Engineer: The target is a GSKIP domain-containing protein from Smittium megazygosporum.

Target sequence: MQDLNEELENSLKDHSYGILGYRILQSDKESSPRAYVDLLEGVTLLLQISIRGYNTVEIESNGTDNAATGKIKVGSTYESLTALLRQNSGGFREKMYTELYSALEKVKNE

Starting minibinder sequence: SVFFSKKEILEEIEYLMEIADKESRKILKKFKDALKNDNGSPSKEMIEEAKDVLKKEMKEMEEN

The predicted pose of the binder on its target:
Amino acid sequence: MQDLNEELENSLKDHSYGILGYRILQSDKESSPRAYVDLLEGVTLLLQISIRGYNTVEIESNGTDNAATGKIKVGSTYESLTALLRQNSGGFREKMYTELYSALEKVKNE
Amino acid sequence: SVFFSKKEILEEIEYLMEIADKESRKILKKFKDALKNDNGSPSKEMIEEAKDVLKKEMKEMEEN
Repeated sequence: MQDLNEELENSLKDHSYGILGYRILQSDKESSPRAYVDLLEGVTLLLQISIRGYNTVEIESNGTDNAATGKIKVGSTYESLTALLRQNSGGFREKMYTELYSALEKVKNE
Repeated sequence: SVFFSKKEILEEIEYLMEIADKESRKILKKFKDALKNDNGSPSKEMIEEAKDVLKKEMKEMEEN
């Protein structure tokens, strides 16, 4: 059996370089795991993982004029957390590409 | 620093190919094909070209 709680935690740890933080919610065995994810834009997502992938369940925003909330797609399912964050967080995307550049410097060459 | 797996690099390269101009896409495709090859690895020149494409895309993101 796939352990979605472990997958969610590992995925969030792997993406911590590009978010402000996360807090994994306790869930029973029959519910899909969820976490609050604080984006660099100051928006908090309620993130969910299931056998179909990752989706945003809802959005928490601390202001009337946070333009980042208008670009976030609730309900859309992504095959990976990377895809979800790339599409929904420009701040994450900038950090990710900085890390990708560093990773390319380390690729073994012939 | 957390972005070291070959699979993760390939995923992002494919995304960049979707948004890049024709010339950059050719560069990225050569890099991708070489990185996927179990019997080899990309040349230093291919790596530098891919880094140049990525740098260009990062600059465009800052301007938008």

Analyst: Every structure and binding outcome here comes from prediction rather than measurement.

Engineer: Predict the consequence of the binder mutations Phe4Met/Ile47Ala for target engagement.

Analyst: Probably weaker engagement. In the binder's opening loop, Met4 trades contact with target Ala103 for Tyr17, Met96, Glu99 and Leu100. In its third helix, the smaller Ala47 keeps target Val107 but loses Asn109, and binder Ser41 and Lys44 also lose contacts. Neither mutation can be blamed separately. The starting design remains the baseline.

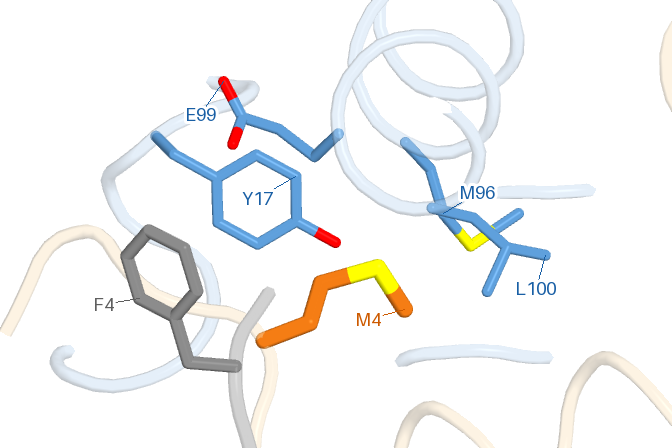
Phe4Met near target Tyr17, Met96, Glu99 and Leu100, with the old side chain gray, the new one orange and target residues blue. Throughout, dashed lines are the polar contacts of just the one model drawn; the text follows the consensus of the predictions, so the two can differ.

Engineer: In short, what is the expected effect of Phe3Leu on binding?

Analyst: It is expected to have little effect. Binder Phe3, in the same loop, has no steady partner, and leucine only grazes target Lys106. The position seems to contribute little with either side chain, and Phe3 stays.

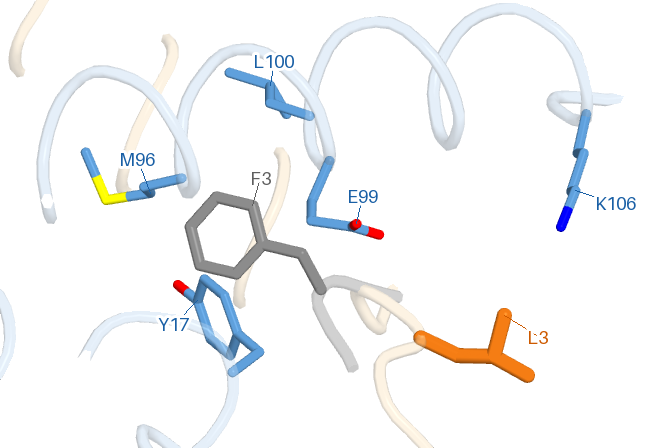
Phe3Leu with target Lys106, Tyr17 and Glu99.

Engineer: How would you characterise the impact of Met58Ile on the bound state?

Analyst: The modelled bound state is stabilised. On the binder's third helix, Met58 rests against target Tyr97. Isoleucine keeps that contact and adds target Thr98, while binder Met61 gains target Glu94. A branched, less flexible hydrophobic side chain may fit this stretch of target helix more snugly. This candidate becomes the baseline.

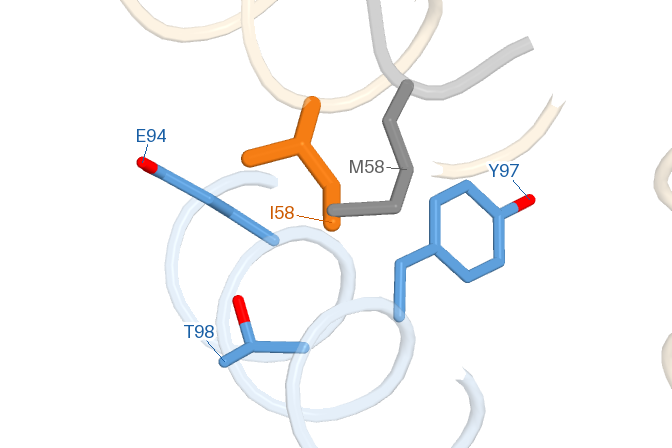
Met58Ile with target Glu94, Tyr97 and Thr98.

Engineer: True or false: compared with the baseline, Lys51Gln changes binding very little.

Analyst: False; predicted binding improves. Lys51, on the binder's third helix, lies against target Tyr101 and Leu104 and forms a salt bridge with Glu105. Glutamine keeps that packing and replaces the bridge with hydrogen bonds to the target's Tyr101 backbone, Glu105 and Lys108. Binder Lys44, Ile47 and Glu48 also gain contact with target Lys108, although binder Pro42 loses its contacts. A neutral amide both donates and accepts hydrogen bonds, which may suit a site between opposite charges. Gln51 is carried forward.

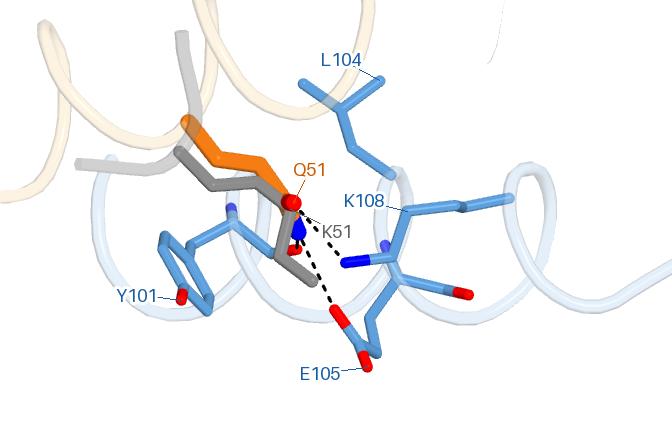
Lys51Gln with target Tyr101, Leu104, Glu105 and Lys108.

Engineer: Is binding lost with Glu48Ser/Glu62Arg?

Analyst: No, a gain is predicted. Both lie on the binder's third helix. Glu62 places a negative charge close to target Glu94, whereas arginine packs against that residue and forms a salt bridge. Ser48 exchanges a salt bridge with target Lys108 for a hydrogen bond. Turning repulsion into attraction is a plausible cause, but this candidate does not separate the mutations. Both enter the baseline.

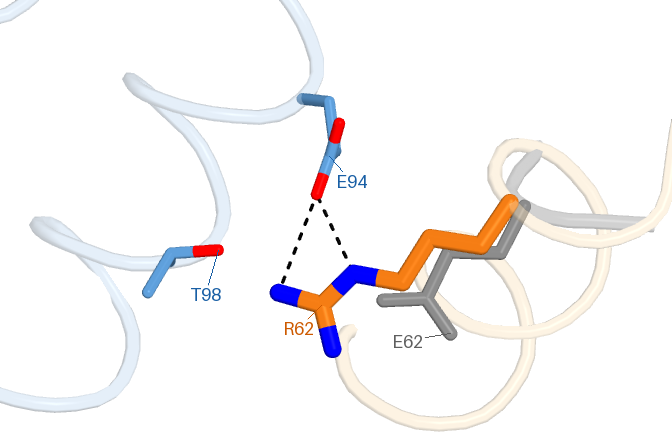
Glu62Arg with target Glu94 and Thr98.

Engineer: Predict what Glu12Gln does to target engagement.

Analyst: It probably weakens it. On the binder's first helix, Glu12 forms a salt bridge with target Arg86 and touches Met96. Glutamine keeps the packing but offers Arg86 only a hydrogen bond, and binder Glu57 loses its bridge to target Arg93. Since the shape hardly changes, the charge seems to matter. Glu12 stays.

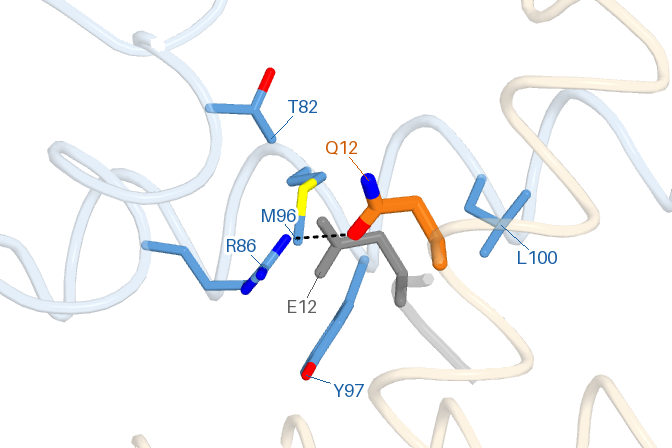
Glu12Gln with target Arg86 and Met96.

Engineer: Briefly, what effect is expected from Met61Glu?

Analyst: Essentially none is expected. Met61, late in the binder's third helix, touches target Gly90, Arg93, Glu94 and Tyr97. Glutamate gives up Gly90 and Tyr97 and forms a salt bridge with Arg93, while binder Glu57 loses its own bridge to that arginine. The gains and losses may cancel, and the baseline is unchanged.

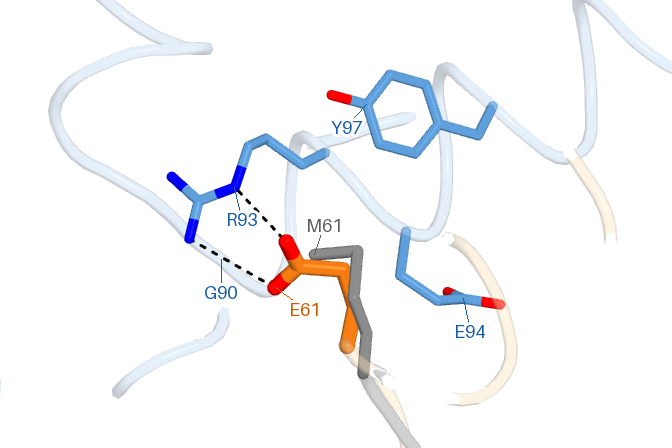
Met61Glu with target Gly90, Arg93, Glu94 and Tyr97.

Engineer: How does Leu54Thr affect the bound state?

Analyst: The predicted bound state is greatly destabilised. Leu54, midway along the binder's third helix, sits against target Tyr97, Leu100 and Tyr101. Threonine touches the same residues, so the partners alone don't explain the drop. A smaller, polar side chain probably fills this hydrophobic patch poorly. Binder Phe4, Glu57 and Met61 also lose contacts. Leu54 stays.

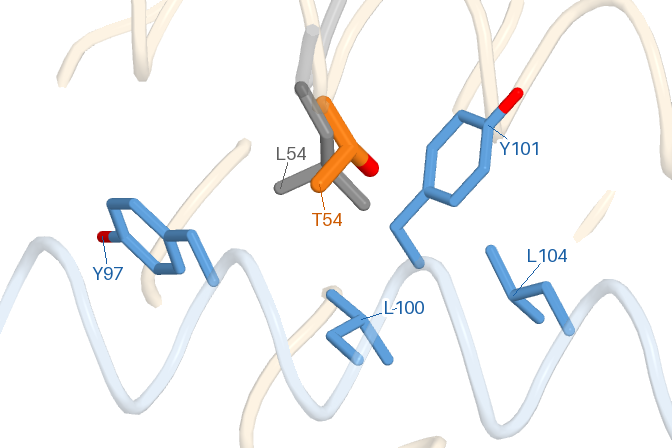
Leu54Thr with target Tyr97, Leu100, Tyr101 and Leu104.

Engineer: True or false: Leu54Thr/Glu57Gln makes little difference relative to the baseline.

Analyst: False; predicted binding deteriorates sharply. Binder Thr54 now misses target Tyr101. A turn further along, Gln57 still touches target Tyr97 but lacks glutamate's salt bridge to Arg93. Leu54Thr alone already gives a large drop, so the cost of Glu57Gln is unclear. Neither is kept.

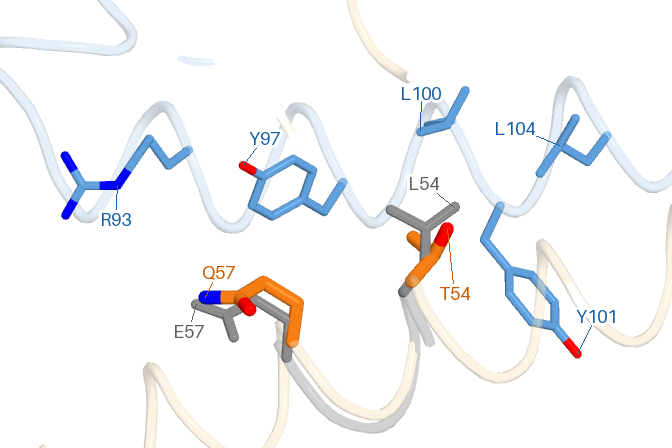
Leu54Thr/Glu57Gln with target Arg93, Tyr97, Leu100 and Tyr101.

Engineer: Is binding lost with Glu12Ala/Leu54Thr?

Analyst: Yes, computed binding declines. Binder Ala12 gives up target Arg86 and Met96 and touches Leu100 instead, while binder Thr54 keeps leucine's partners. The decline is milder than with Leu54Thr alone. New contacts from binder Phe3, Phe4 and Ile9 might compensate, but others disappear, so the reason is uncertain. The baseline stands.

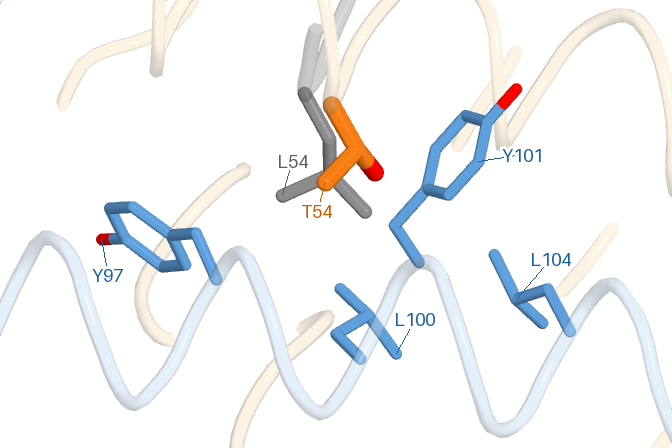
Leu54Thr in this candidate, with target Tyr97, Leu100, Tyr101 and Leu104.

Engineer: Predict the consequence of Leu54Phe/Lys55Leu for engagement.

Analyst: Probably no change. Binder Phe54 keeps target Tyr97 and Leu100 and reaches Leu104 in place of Tyr101. Next door, binder Leu55 settles against target Tyr101, which lysine only brushes. The hydrophobic patch stays covered, which may explain the even result. Neither mutation is adopted.

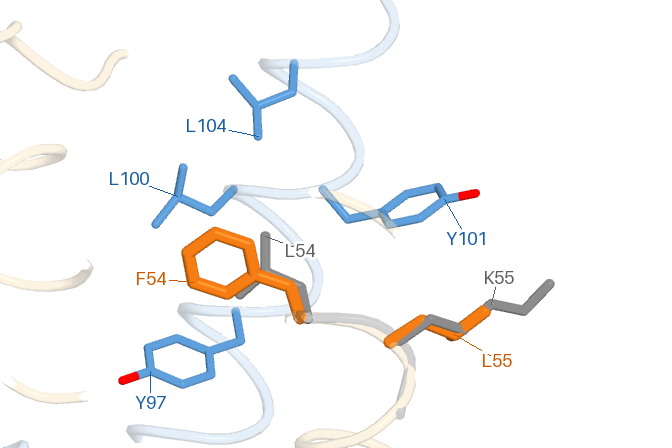
Leu54Phe/Lys55Leu with target Tyr97, Leu100, Tyr101 and Leu104.

Engineer: What is the expected effect of Tyr15Trp/Gln51Ile?

Analyst: It is expected to diminish binding greatly. Binder Ile51 still contacts target Tyr101, Leu104 and Glu105, but its side chain cannot make glutamine's hydrogen bonds. On the binder's first helix, Trp15 keeps target Arg86 and loses Arg93, as does binder Glu57 its salt bridge. The missing hydrogen bonds are a likely contributor, though the bulkier ring may share the blame. The baseline is retained.

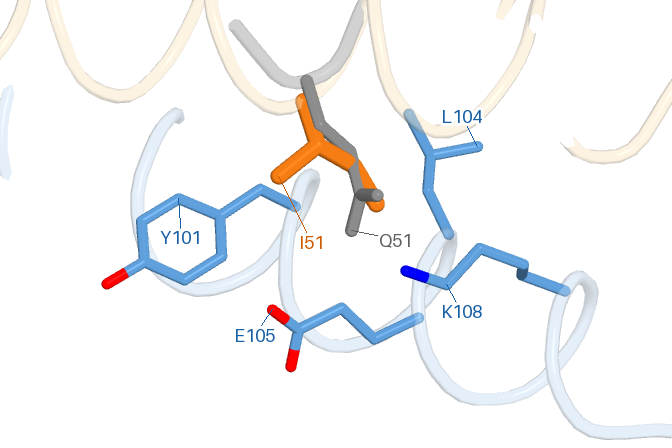
Gln51Ile with target Tyr101, Leu104, Glu105 and Lys108.

Engineer: How would you describe the bound state with Arg62Ser?

Analyst: It is predicted to be destabilised. Serine makes a hydrogen bond to target Glu94 in place of arginine's packing and salt bridge, and binder Glu57 loses its bridge to target Arg93. Serine carries no repelling charge, so the result suggests that arginine does more than remove the original repulsion. Arg62 stays.

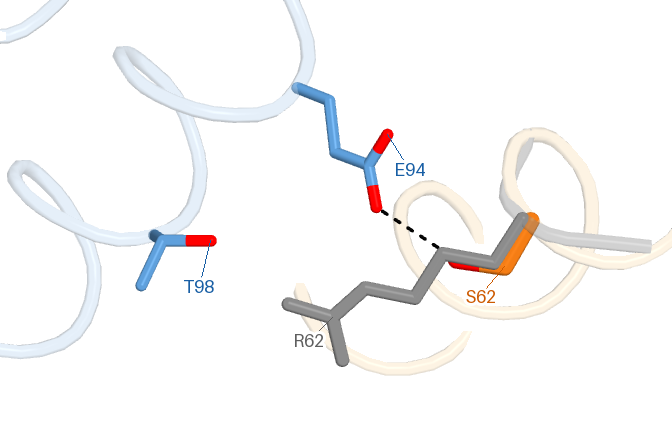
Arg62Ser with target Glu94 and Thr98.

Engineer: True or false: Leu54Phe alone changes binding very little.

Analyst: True, as modelled. Phenylalanine again swaps target Tyr101 for Leu104 while holding Tyr97 and Leu100, and binder Lys55 now leans on that Tyr101. Set beside the threonine candidates, this suggests that position 54 needs hydrophobic bulk more than one exact shape. The baseline keeps leucine.

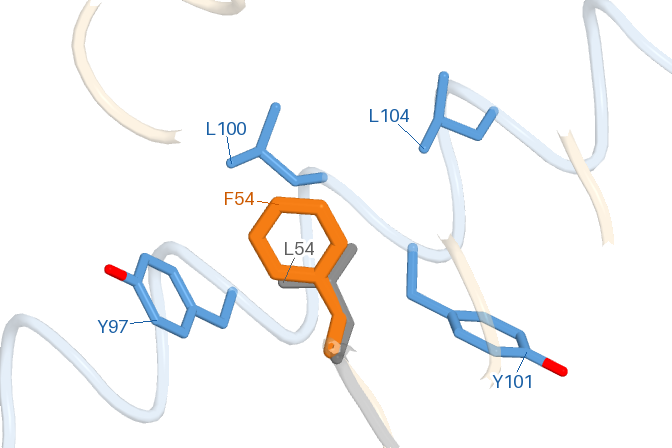
Leu54Phe with target Tyr97, Leu100, Tyr101 and Leu104.

Engineer: Is binding lost with Glu12Tyr?

Analyst: Yes, predicted binding declines. Tyrosine lies against target Thr82, Met96 and Leu100 but forfeits the salt bridge to Arg86, and binder Glu57 loses its bridge too. Added packing apparently does not replace the charge pairing, consistent with the glutamine result. Glu12 is retained.

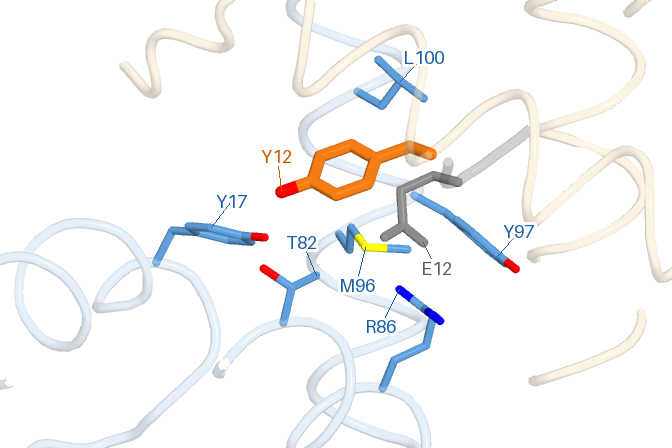
Glu12Tyr with target Thr82, Arg86, Met96 and Leu100.

Engineer: What do you predict for target engagement with Ile47Thr?

Analyst: Probably no change. Both side chains touch target Leu104 and Lys108 from the binder's third helix. Threonine may be tolerated because this site, beside a lysine, is more polar than the one around binder position 54. Ile47 stays.

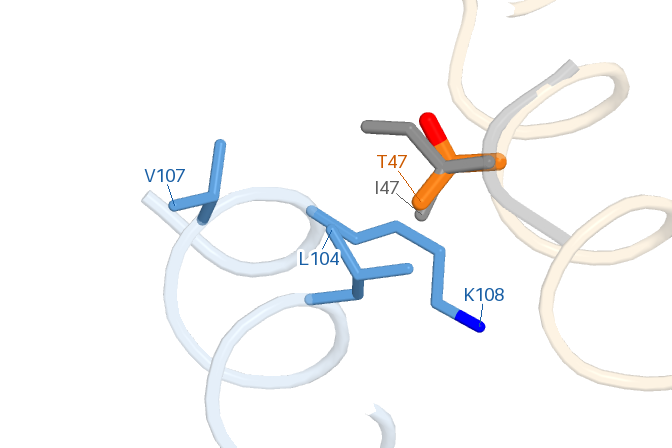
Ile47Thr with target Leu104, Val107 and Lys108.

Engineer: In short, what effect is expected from Gln51Asn?

Analyst: Binding is expected to stay about the same. The shorter amide keeps the packing and the hydrogen bonds to the target's Tyr101 backbone and Glu105. It loses the bond to target Lys108, as does binder Ser48, while binder Arg62 gains one to target Thr98. The Lys108 bonds therefore look dispensable or replaceable. Gln51 stays.

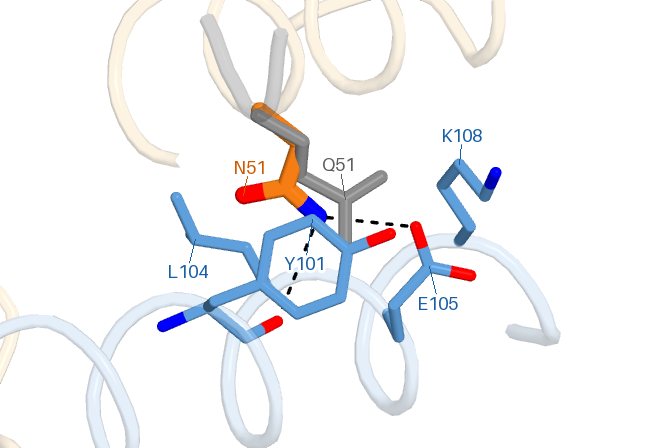
Gln51Asn with target Tyr101, Leu104, Glu105 and Lys108.

Engineer: Which design is best overall?

Analyst: The one carrying Glu48Ser/Lys51Gln/Met58Ile/Glu62Arg. Its predicted binding is far better than the starting design's, and its interface is modelled with confidence.

Final sequence: SVFFSKKEILEEIEYLMEIADKESRKILKKFKDALKNDNGSPSKEMISEAQDVLKKEIKEMREN

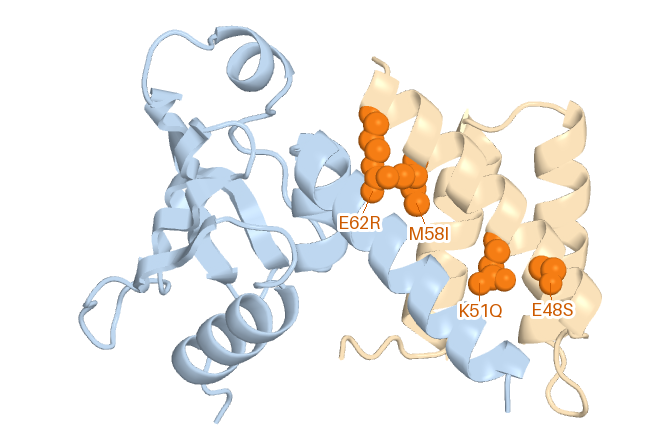
The final complex, with the target pale blue, the binder pale orange and side chains that differ from the start as orange spheres.

Engineer: What does this target want from a binder?

Analyst: The predictions favor a hydrophobic centre flanked by matched polar groups, carried mostly by the binder's third helix. Binder position 54 needs a large nonpolar side chain, leucine or phenylalanine, against target Tyr97 and Leu100, and isoleucine does better than methionine at 58. Position 51 suits an amide, glutamine or asparagine, that hydrogen bonds to the target's Tyr101 backbone and Glu105.

Around that centre, they favor binder Glu12 facing target Arg86 and binder Arg62 facing target Glu94. Binder positions 3, 47 and 61 are more forgiving, accepting leucine, threonine and glutamate respectively. The predictions argue against a small polar residue at 54 and against removing the charge at 12 or 62. Less certainly, since the evidence comes from paired mutations, they also disfavor an acid at 62 and a purely hydrophobic side chain at 51.